Researcher: The starting design is an antibody Fv against a DUF6894 domain-containing protein from the Rhizobium/Agrobacterium group.

Target: MEHYFFDLHFGDERVVDEDGVDHFDEGSALYYGQRIADRIGRDTDYRSLKVHVRALDGSVLAIVAASSGRAGEQMALIGR

Antibody: VH: EVQLVESGGGLVQPGGSLRLSCAASGFTGNVRQFHWVRQAPGKGLEWVAYIDLYWNEIYYADSVKGRFTISADTSKNTAYLQMNSLRAEDTAVYYCARLYLVLKREDFKLEYKNYWGQGTLVTVSS VL: DIQMTQSPSSLSASVGDRVTITCRASQSILSRLAWYQQKPGKAPKLLIYSASNLRSGVPSRFSGSRSGTDFTLTISSLQPEDFATYYCQQYRFYPLTFGQGTKVEIK

Predicted structure:
């Protein structure tokens, strides 16, 4: 169990995840981050959404967008 | 129970200084951002200042820029507003607020969280 | 800076009336619009966020809508406790800005 944060970035705006949530591992956190990106990204107000999956130490583990064609590029950050 | 408690208001002469504090308690996460909003007697709401320690961002309303300084101490969950060169038009009730977006995890909607103190009165008069 | 033009500045209505208050943003704020109620001597109370989402615990007679940069707060059946001043506020860009307020008087 580790604690992860899911910051939202869209255009010139940001929403910090102040609370975070526990996940069993990085894979679980990244799956959850992808769910956020896909669900919020359906709204045209948030079409440029990126989700920064962040560890407790502040490091960004991955940056994910809605699943339309972006999974390969975002997966390059997962291995950290 | 979540609370924001302002202190430091009072009577001050024009040109004087005053320091307001806002103590936050009962929040479950890190308290990293605060707003100050003021309301002159019989008037509407005016946003004054904002600090976000996570992004290292500070913004001021033009009416107070150069005279007021916002700061915060995350170890104490407390924000401060240093008010210098006070003018009669700065007379107001000063509210501390936490106004921020959060992701509602149940339905993946952005909620605008809204917490206000009860305010502290600043009176600037000769 | 984004100007929020709120109207009317005041109104009088009877219990049971439908009340409508409007705000217009000087440029796009998406749905980043909040409605507040403020009673004398009290801090503002959030009613609606994201233009149309009712805050938990707020009576269902309150509703909000958006058409482009025009926003509307509606009270479907005014109650005696709804005597207050109402403000819109945009939260897309700094500085955050409020409408001028609408004082609702119950007759």
């Amino acid at each position: 169990m580790e604690h992860y944060f899911f910051d939202l970035h869209f255009g010139d705006e940001r929403v910090v995840d102040e609370d975070g949530v526990d996940h069993f591992d990085e894979g679980s956190a990244l799956y959850y981050g992808q769910r956020i990106a896909d669900r919020i990204g359906r709204d045209t107000d948030y079409r440029s959404l990126k989700v920064h999956v962040r560890a407790l130490d502040g490091s960004v583990l991955a940056i994910v967008a809605a699943s339309s064609g972006r999974a390969g590029e975002q997966m390059a950050l997962i291995g950290r | 129970e979540v609370q924001l408690v302002e202190s430091g208001g009072g009577l001050v002469q024009p040109g004087g200084s005053l320091r307001l504090s806002c103590a936050a308690s009962g929040f479950t996460g890190n308290v990293r951002q605060f707003h100050w909003v003021r309301q002159a007697p019989g008037k509407g709401l005016e946003w004054v200042a904002y600090i976000d320690l996570y992004w290292n961002e500070i913004y001021y309303a033009d009416s107070v820029k150069g005279r007021f300084t916002i700061s915060a101490d995350t170890s104490k969950n407390t924000a401060y507003l240093q008010m210098n060169s006070l003018r009669a038009e700065d007379t107001a009730v000063y509210y501390c607020a936490r106004l921020y977006l959060v992701l509602k995890r149940e339905d993946f909607k952005l909620e605008y969280k809204n917490y206000w103190g009860q305010g502290t009165l600043v009176t600037v008069s000769s | 800076d984004i100007q929020m033009t709120q109207s009317p500045s005041s109104l009088s209505a009877s219990v049971g009336d439908r009340v409508t208050i409007t705000c217009r943003a000087s440029q796009s704020i998406l749905s980043r619009l909040a409605w507040y109620q403020q009673k004398p001597g009290k801090a503002p109370k959030l009613l609606i966020y994201s233009a149309s989402n009712l805050r938990s615990g707020v009576p269902s007679r309150f509703s909000g809508s958006r058409s482009g940069t025009d926003f509307t707060l509606t009270i479907s059946s005014l109650q005696p406790e709804d005597f207050a001043t109402y403000y819109c506020q945009q939260y897309r860009f700094y500085p955050l800005t409020f409408g001028q307020g609408t004082k609702v008087e119950i007759k």

How does it sit?

Modeller: All structures and outcomes here come from computation, not from experiment. Numbering is sequential along each chain; H: and L: mark the heavy and light chains, and target residues have no prefix.

CDR-H3 reaches from the strand residues Leu8 and Val15 to a helix bearing Tyr32, Arg35, Ile36, Arg39 and Ile40. CDR-H2 covers Arg14 and Val16, while CDR-H1 lies beside the acidic loop at Glu18 and Asp19. The light chain meets Phe10, Glu13, Asp45 and Tyr46.

Researcher: The first step is H:Tyr54→Asn in CDR-H2. The tyrosine hydrogen-bonds to Asp7 and Arg54 and packs against Val16 and Arg54. What happens?

Modeller: The prediction is about level, so the baseline stays. Asparagine keeps only the Val16 contact, suggesting that those hydrogen bonds contribute little overall.

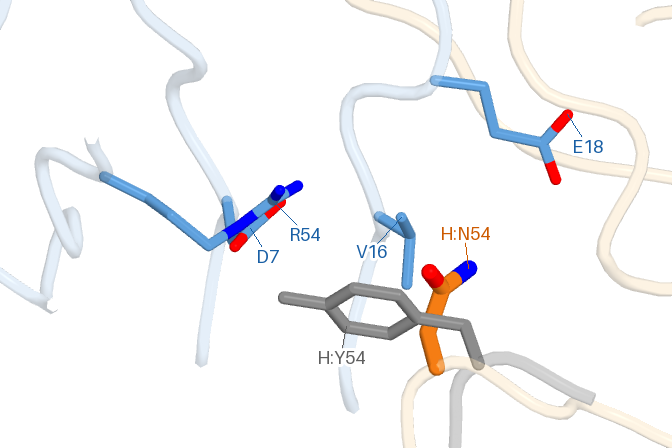
H:Tyr54→Asn with target Asp7, Val16, Glu18 and Arg54, showing the old side chain in gray, the new in orange and the target's residues in blue. Here and below, any dashes link polar atoms that lie close in one sampled model; the text counts only contacts that most of the models share.

Researcher: What about H:Thr28→Glu in CDR-H1, where threonine only grazes Asp19?

Modeller: There is no real change in silico, and it is not kept. Glutamate is just as peripheral, probably too loosely placed for repulsion to matter. Elsewhere, H:Arg105 gains a hydrogen bond to the Gly20 backbone, while H:Arg32 approaches the like-charged Arg54.

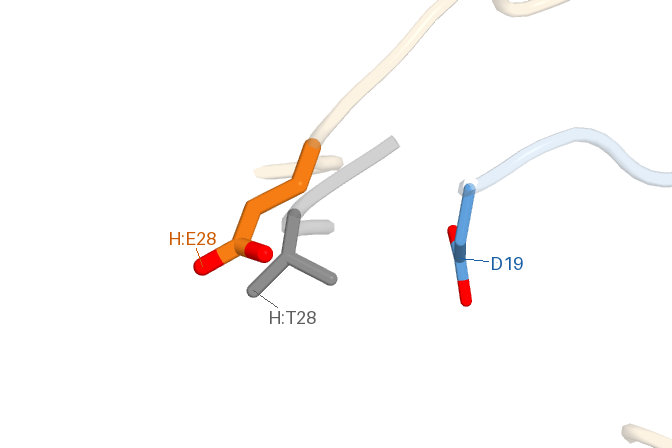
H:Thr28→Glu beside target Asp19.

Researcher: In CDR-H3, H:Leu101 rests against Val15. How does H:Leu101→Gly fare?

Modeller: The modelled interaction gets weaker, so leucine stays. Glycine hardly reaches Val15 or Val16. Removing the side chain probably uncovers a hydrophobic spot and may also loosen the loop.

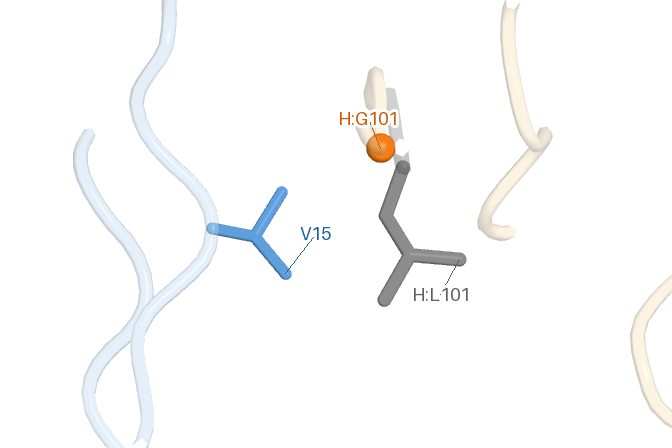
H:Leu101→Gly beside target Val15.

Researcher: And H:Thr28→Ile, back at the threonine that brushes Asp19?

Modeller: It ties with the baseline in the prediction and is set aside. Isoleucine also just brushes Asp19, and H:Arg32 again nears Arg54. With polar, acidic and hydrophobic residues performing alike, this position seems to lie outside the working interface.

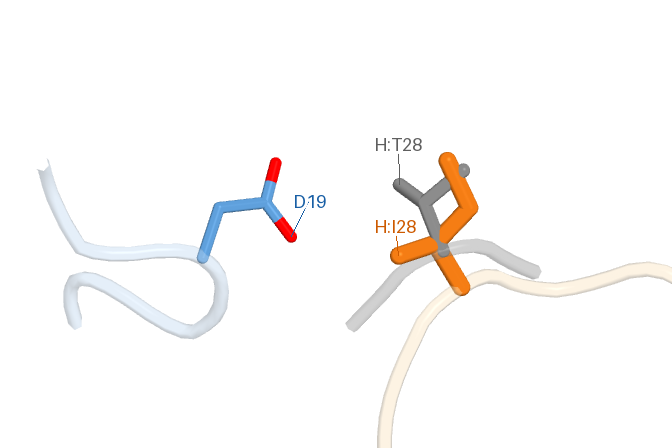
H:Thr28→Ile beside target Asp19.

Researcher: Its neighbour H:Gly29 has only a glancing contact with Glu18. What does H:Gly29→His do?

Modeller: It comes out ahead in the prediction and becomes the baseline. Histidine packs against Glu18 and Asp19 and hydrogen-bonds to Asp19. The likely benefit is a ring that fills empty space while offering a hydrogen-bond donor to the acidic loop.

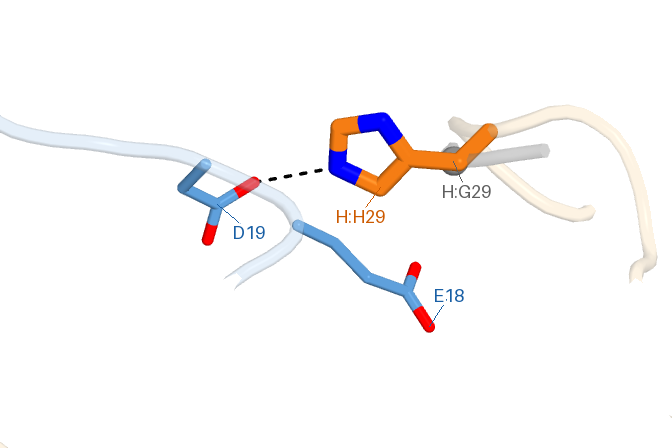
H:Gly29→His with target Glu18 and Asp19, the old binder laid onto the new pose.

Researcher: H:Phe108, in CDR-H3, lies on the helix against Tyr32, Arg35, Ile36 and Arg39. What about H:Phe108→Leu?

Modeller: The modelled interaction holds steady, and phenylalanine remains. Leucine reaches the same residues, although H:Tyr54 loses its hydrogen bond to Arg54. Hydrophobic bulk appears sufficient here, without an aromatic ring.

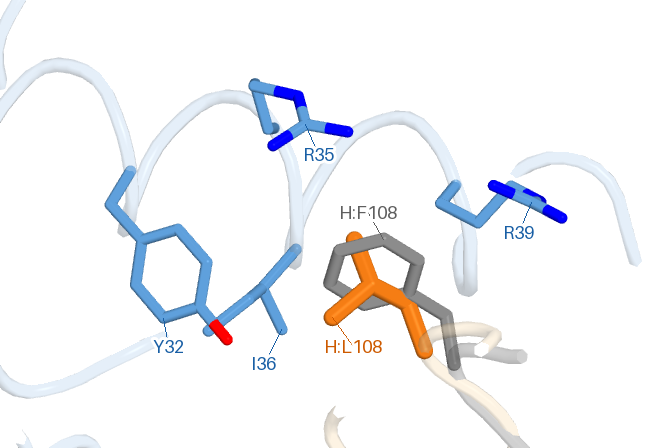
H:Phe108→Leu with target Tyr32, Arg35, Ile36 and Arg39.

Researcher: In the same loop, H:Arg105 forms a salt bridge with Asp17, packs on Val21 and hydrogen-bonds to Tyr32. What follows from H:Arg105→His?

Modeller: It outperforms the baseline in silico by a wide margin and is carried forward alongside H:His29. Histidine hydrogen-bonds to both Asp17 and Tyr32 and packs against Phe6, Asp17 and Val21. The salt bridge goes, as does the bond between H:Tyr54 and Arg54. A compact ring probably suits this partly hydrophobic site better than a long, flexible cation, while still satisfying both polar partners.

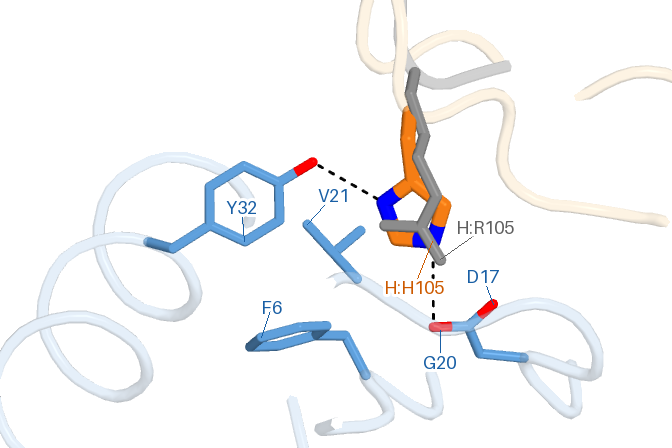
H:Arg105→His with target Phe6, Asp17, Gly20, Val21 and Tyr32.

Researcher: How about H:Asn30→Pro in CDR-H1? The asparagine scarcely meets Glu18.

Modeller: Neither comes out ahead in the prediction, so the baseline stands. Proline is similarly remote from Glu18, and the loop apparently tolerates its rigidity. H:Tyr54 regains its bond to Arg54, with no evident benefit.

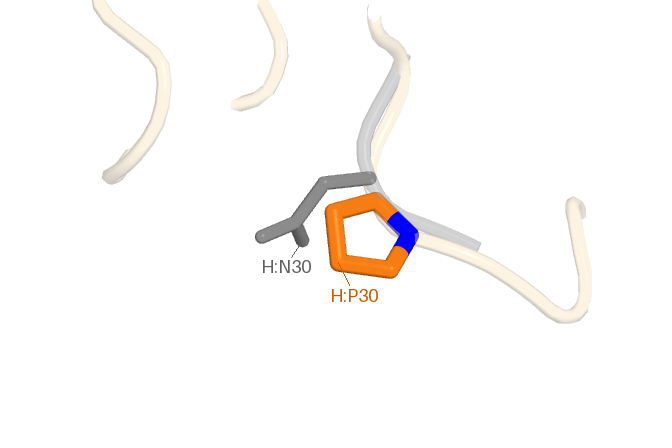
H:Asn30→Pro, with no target residue close enough to be drawn.

Researcher: Returning to the leucine on Val15, what does H:Leu101→Met give?

Modeller: Much the same result in silico, and leucine is retained. Methionine also packs on Val15, and L:Arg32 picks up a hydrogen bond to Tyr46. Taken with glycine, this suggests that the position needs a sizeable hydrophobic side chain but is flexible about its shape.

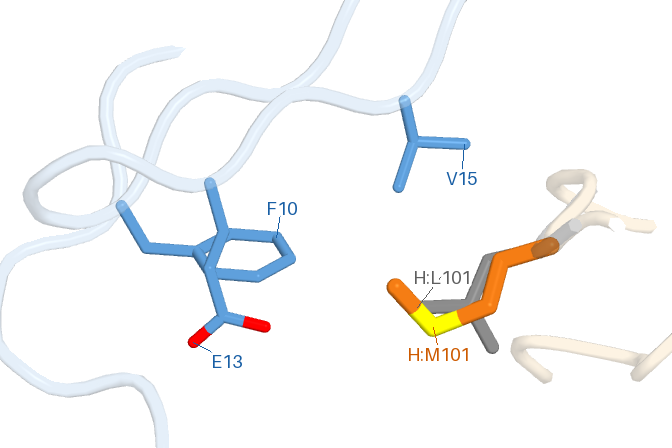
H:Leu101→Met with target Phe10, Glu13 and Val15.

Researcher: H:Leu110, also in CDR-H3, sits against Leu8 and Tyr46. What happens with H:Leu110→Ser?

Modeller: The modelled interaction is essentially unchanged, and the mutation is not adopted. Serine gives up both contacts and only skims Val15. H:Tyr54 trades Val16 for packing and a hydrogen bond with Arg54, and H:Trp55 gains Asp7. Meanwhile H:Leu103 leaves Ile36, and L:Ser31 loses a hydrogen bond to Asp45. These shifts may offset one another, but the contacts don't clearly explain the tie.

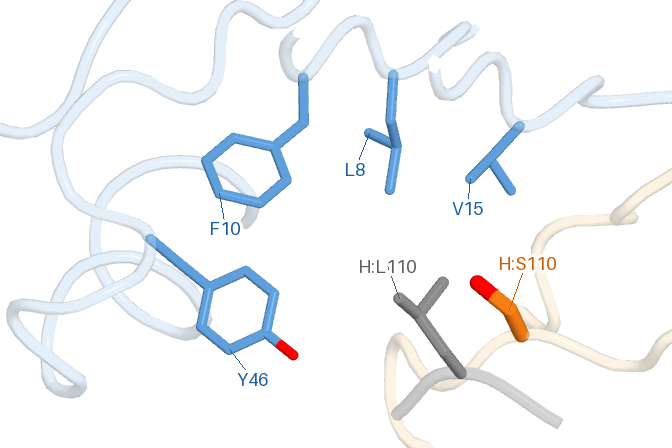
H:Leu110→Ser with target Leu8, Phe10, Val15 and Tyr46.

Researcher: In CDR-H2, H:Trp55 covers Arg14 and Val16. What about H:Trp55→Phe?

Modeller: The two perform alike in silico, and tryptophan stays. Phenylalanine covers the same pair, so the smaller ring seems to be enough.

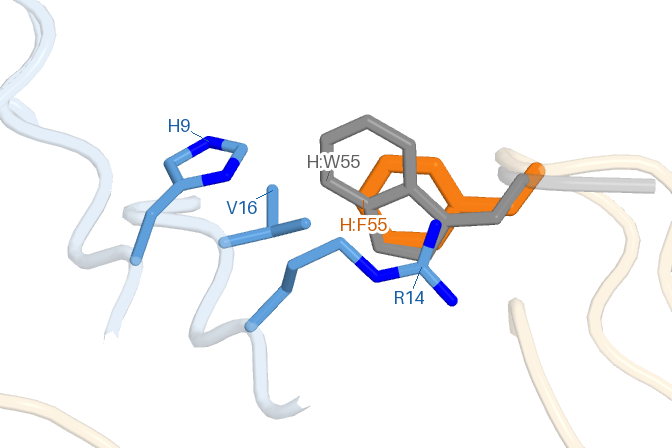
H:Trp55→Phe with target His9, Arg14 and Val16.

Researcher: In CDR-L3, L:Arg92 starts out salt-bridged to Glu13 but only grazes it in the current baseline. How does L:Arg92→Phe do?

Modeller: It falls behind in the prediction and is dropped. Phenylalanine also makes little contact with Glu13, and L:Arg32 stops packing on Tyr46. That indirect loss, or the removal of positive charge near Glu13, could be responsible; the direct contacts alone don't account for it.

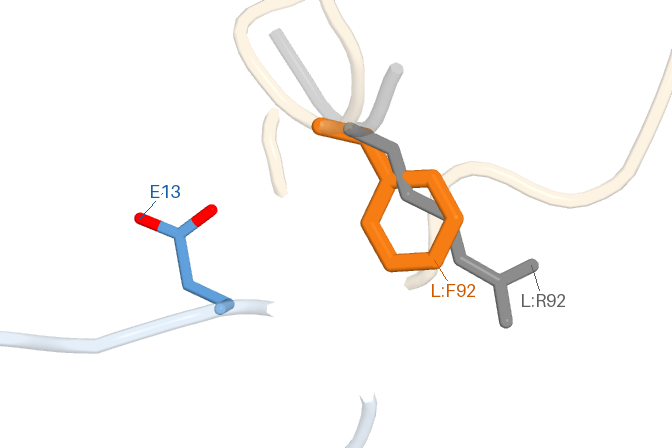
L:Arg92→Phe beside target Glu13.

Researcher: And H:Asn30→Tyr, at the asparagine on the fringe of Glu18?

Modeller: The prediction hardly moves, nor does the baseline. Even tyrosine makes no more than a glancing contact. As with proline, the position seems too far from the target to contribute.

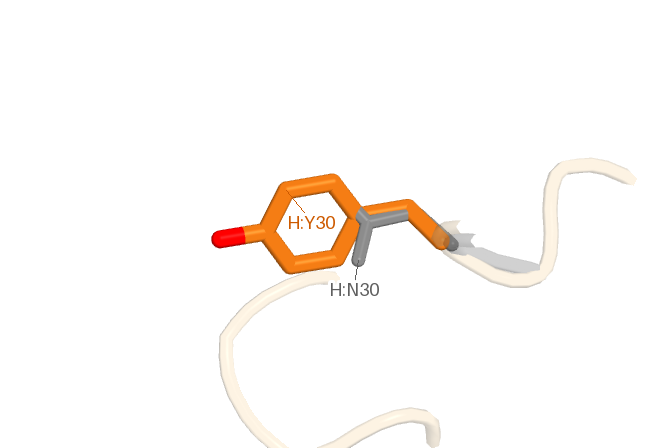
H:Asn30→Tyr, with no target residue near enough to be drawn.

Researcher: L:Arg32, in CDR-L1, packs against Phe10 and Tyr46 and forms a salt bridge with Glu13. What does L:Arg32→Asn do?

Modeller: This step underperforms in silico, so arginine is kept. Asparagine makes only a hydrogen bond to Tyr46. H:Leu110 also loses its packing on Tyr46, and L:Ser31 a hydrogen bond to Asp45. Arginine probably works through both length and charge, lying along the aromatic rings while reaching the glutamate.

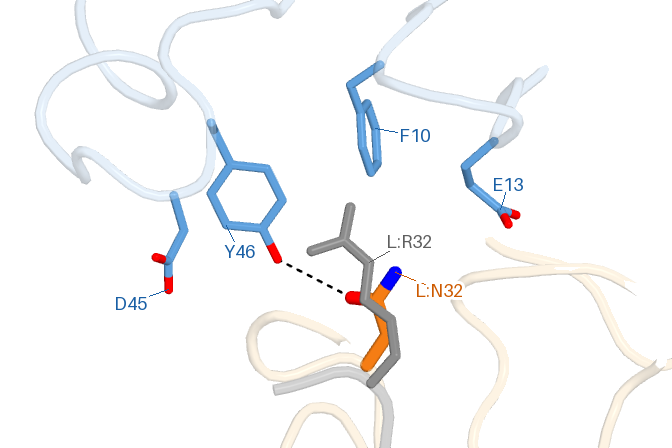
L:Arg32→Asn with target Phe10, Glu13, Asp45 and Tyr46.

Researcher: Nearby, L:Leu30 leans on Asp45. What about L:Leu30→Lys?

Modeller: It draws level in the prediction and is not taken up. Lysine packs against Asp45 without forming a salt bridge. The framework residue L:Arg66 already pairs with that aspartate, which may leave little for another positive charge to add.

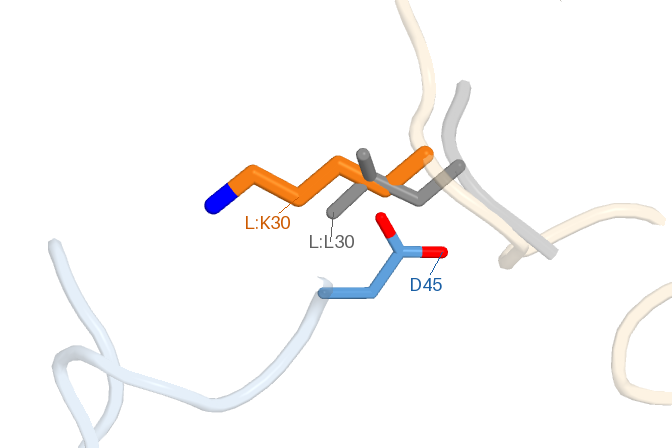
L:Leu30→Lys beside target Asp45.

Researcher: Which design is best overall?

Modeller: The one carrying H:Gly29→His and H:Arg105→His. It comes out far ahead of the start in the prediction, and its interface is modelled with confidence.

Final design: VH: EVQLVESGGGLVQPGGSLRLSCAASGFTHNVRQFHWVRQAPGKGLEWVAYIDLYWNEIYYADSVKGRFTISADTSKNTAYLQMNSLRAEDTAVYYCARLYLVLKHEDFKLEYKNYWGQGTLVTVSS VL: DIQMTQSPSSLSASVGDRVTITCRASQSILSRLAWYQQKPGKAPKLLIYSASNLRSGVPSRFSGSRSGTDFTLTISSLQPEDFATYYCQQYRFYPLTFGQGTKVEIK

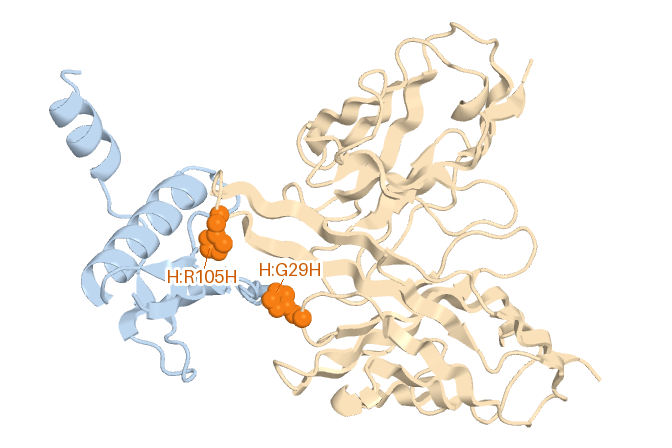
The whole final complex, with the target in pale blue, the binder in pale orange and the side chains that differ from the start as orange spheres.

Researcher: What does this target want from a binder?

Modeller: The predictions favor compact, hydrogen-bonding rings around the acidic loop: above all H:His105, among Phe6, Asp17, Val21 and Tyr32, and also H:His29, against Glu18 and Asp19. They favor hydrophobic cover on Val15, from leucine or methionine at H:101, and arginines at L:32 and L:92 near Glu13.

Phenylalanine or leucine serves at H:108 on the helix, and either tested aromatic at H:55. The mutations tried at H:28, H:30, H:54, H:110 and L:30 make little predicted difference. The changes to avoid, by these predictions, are stripping the side chain from H:101 and replacing the arginine at L:32 with a short neutral residue or that at L:92 with a hydrophobic ring.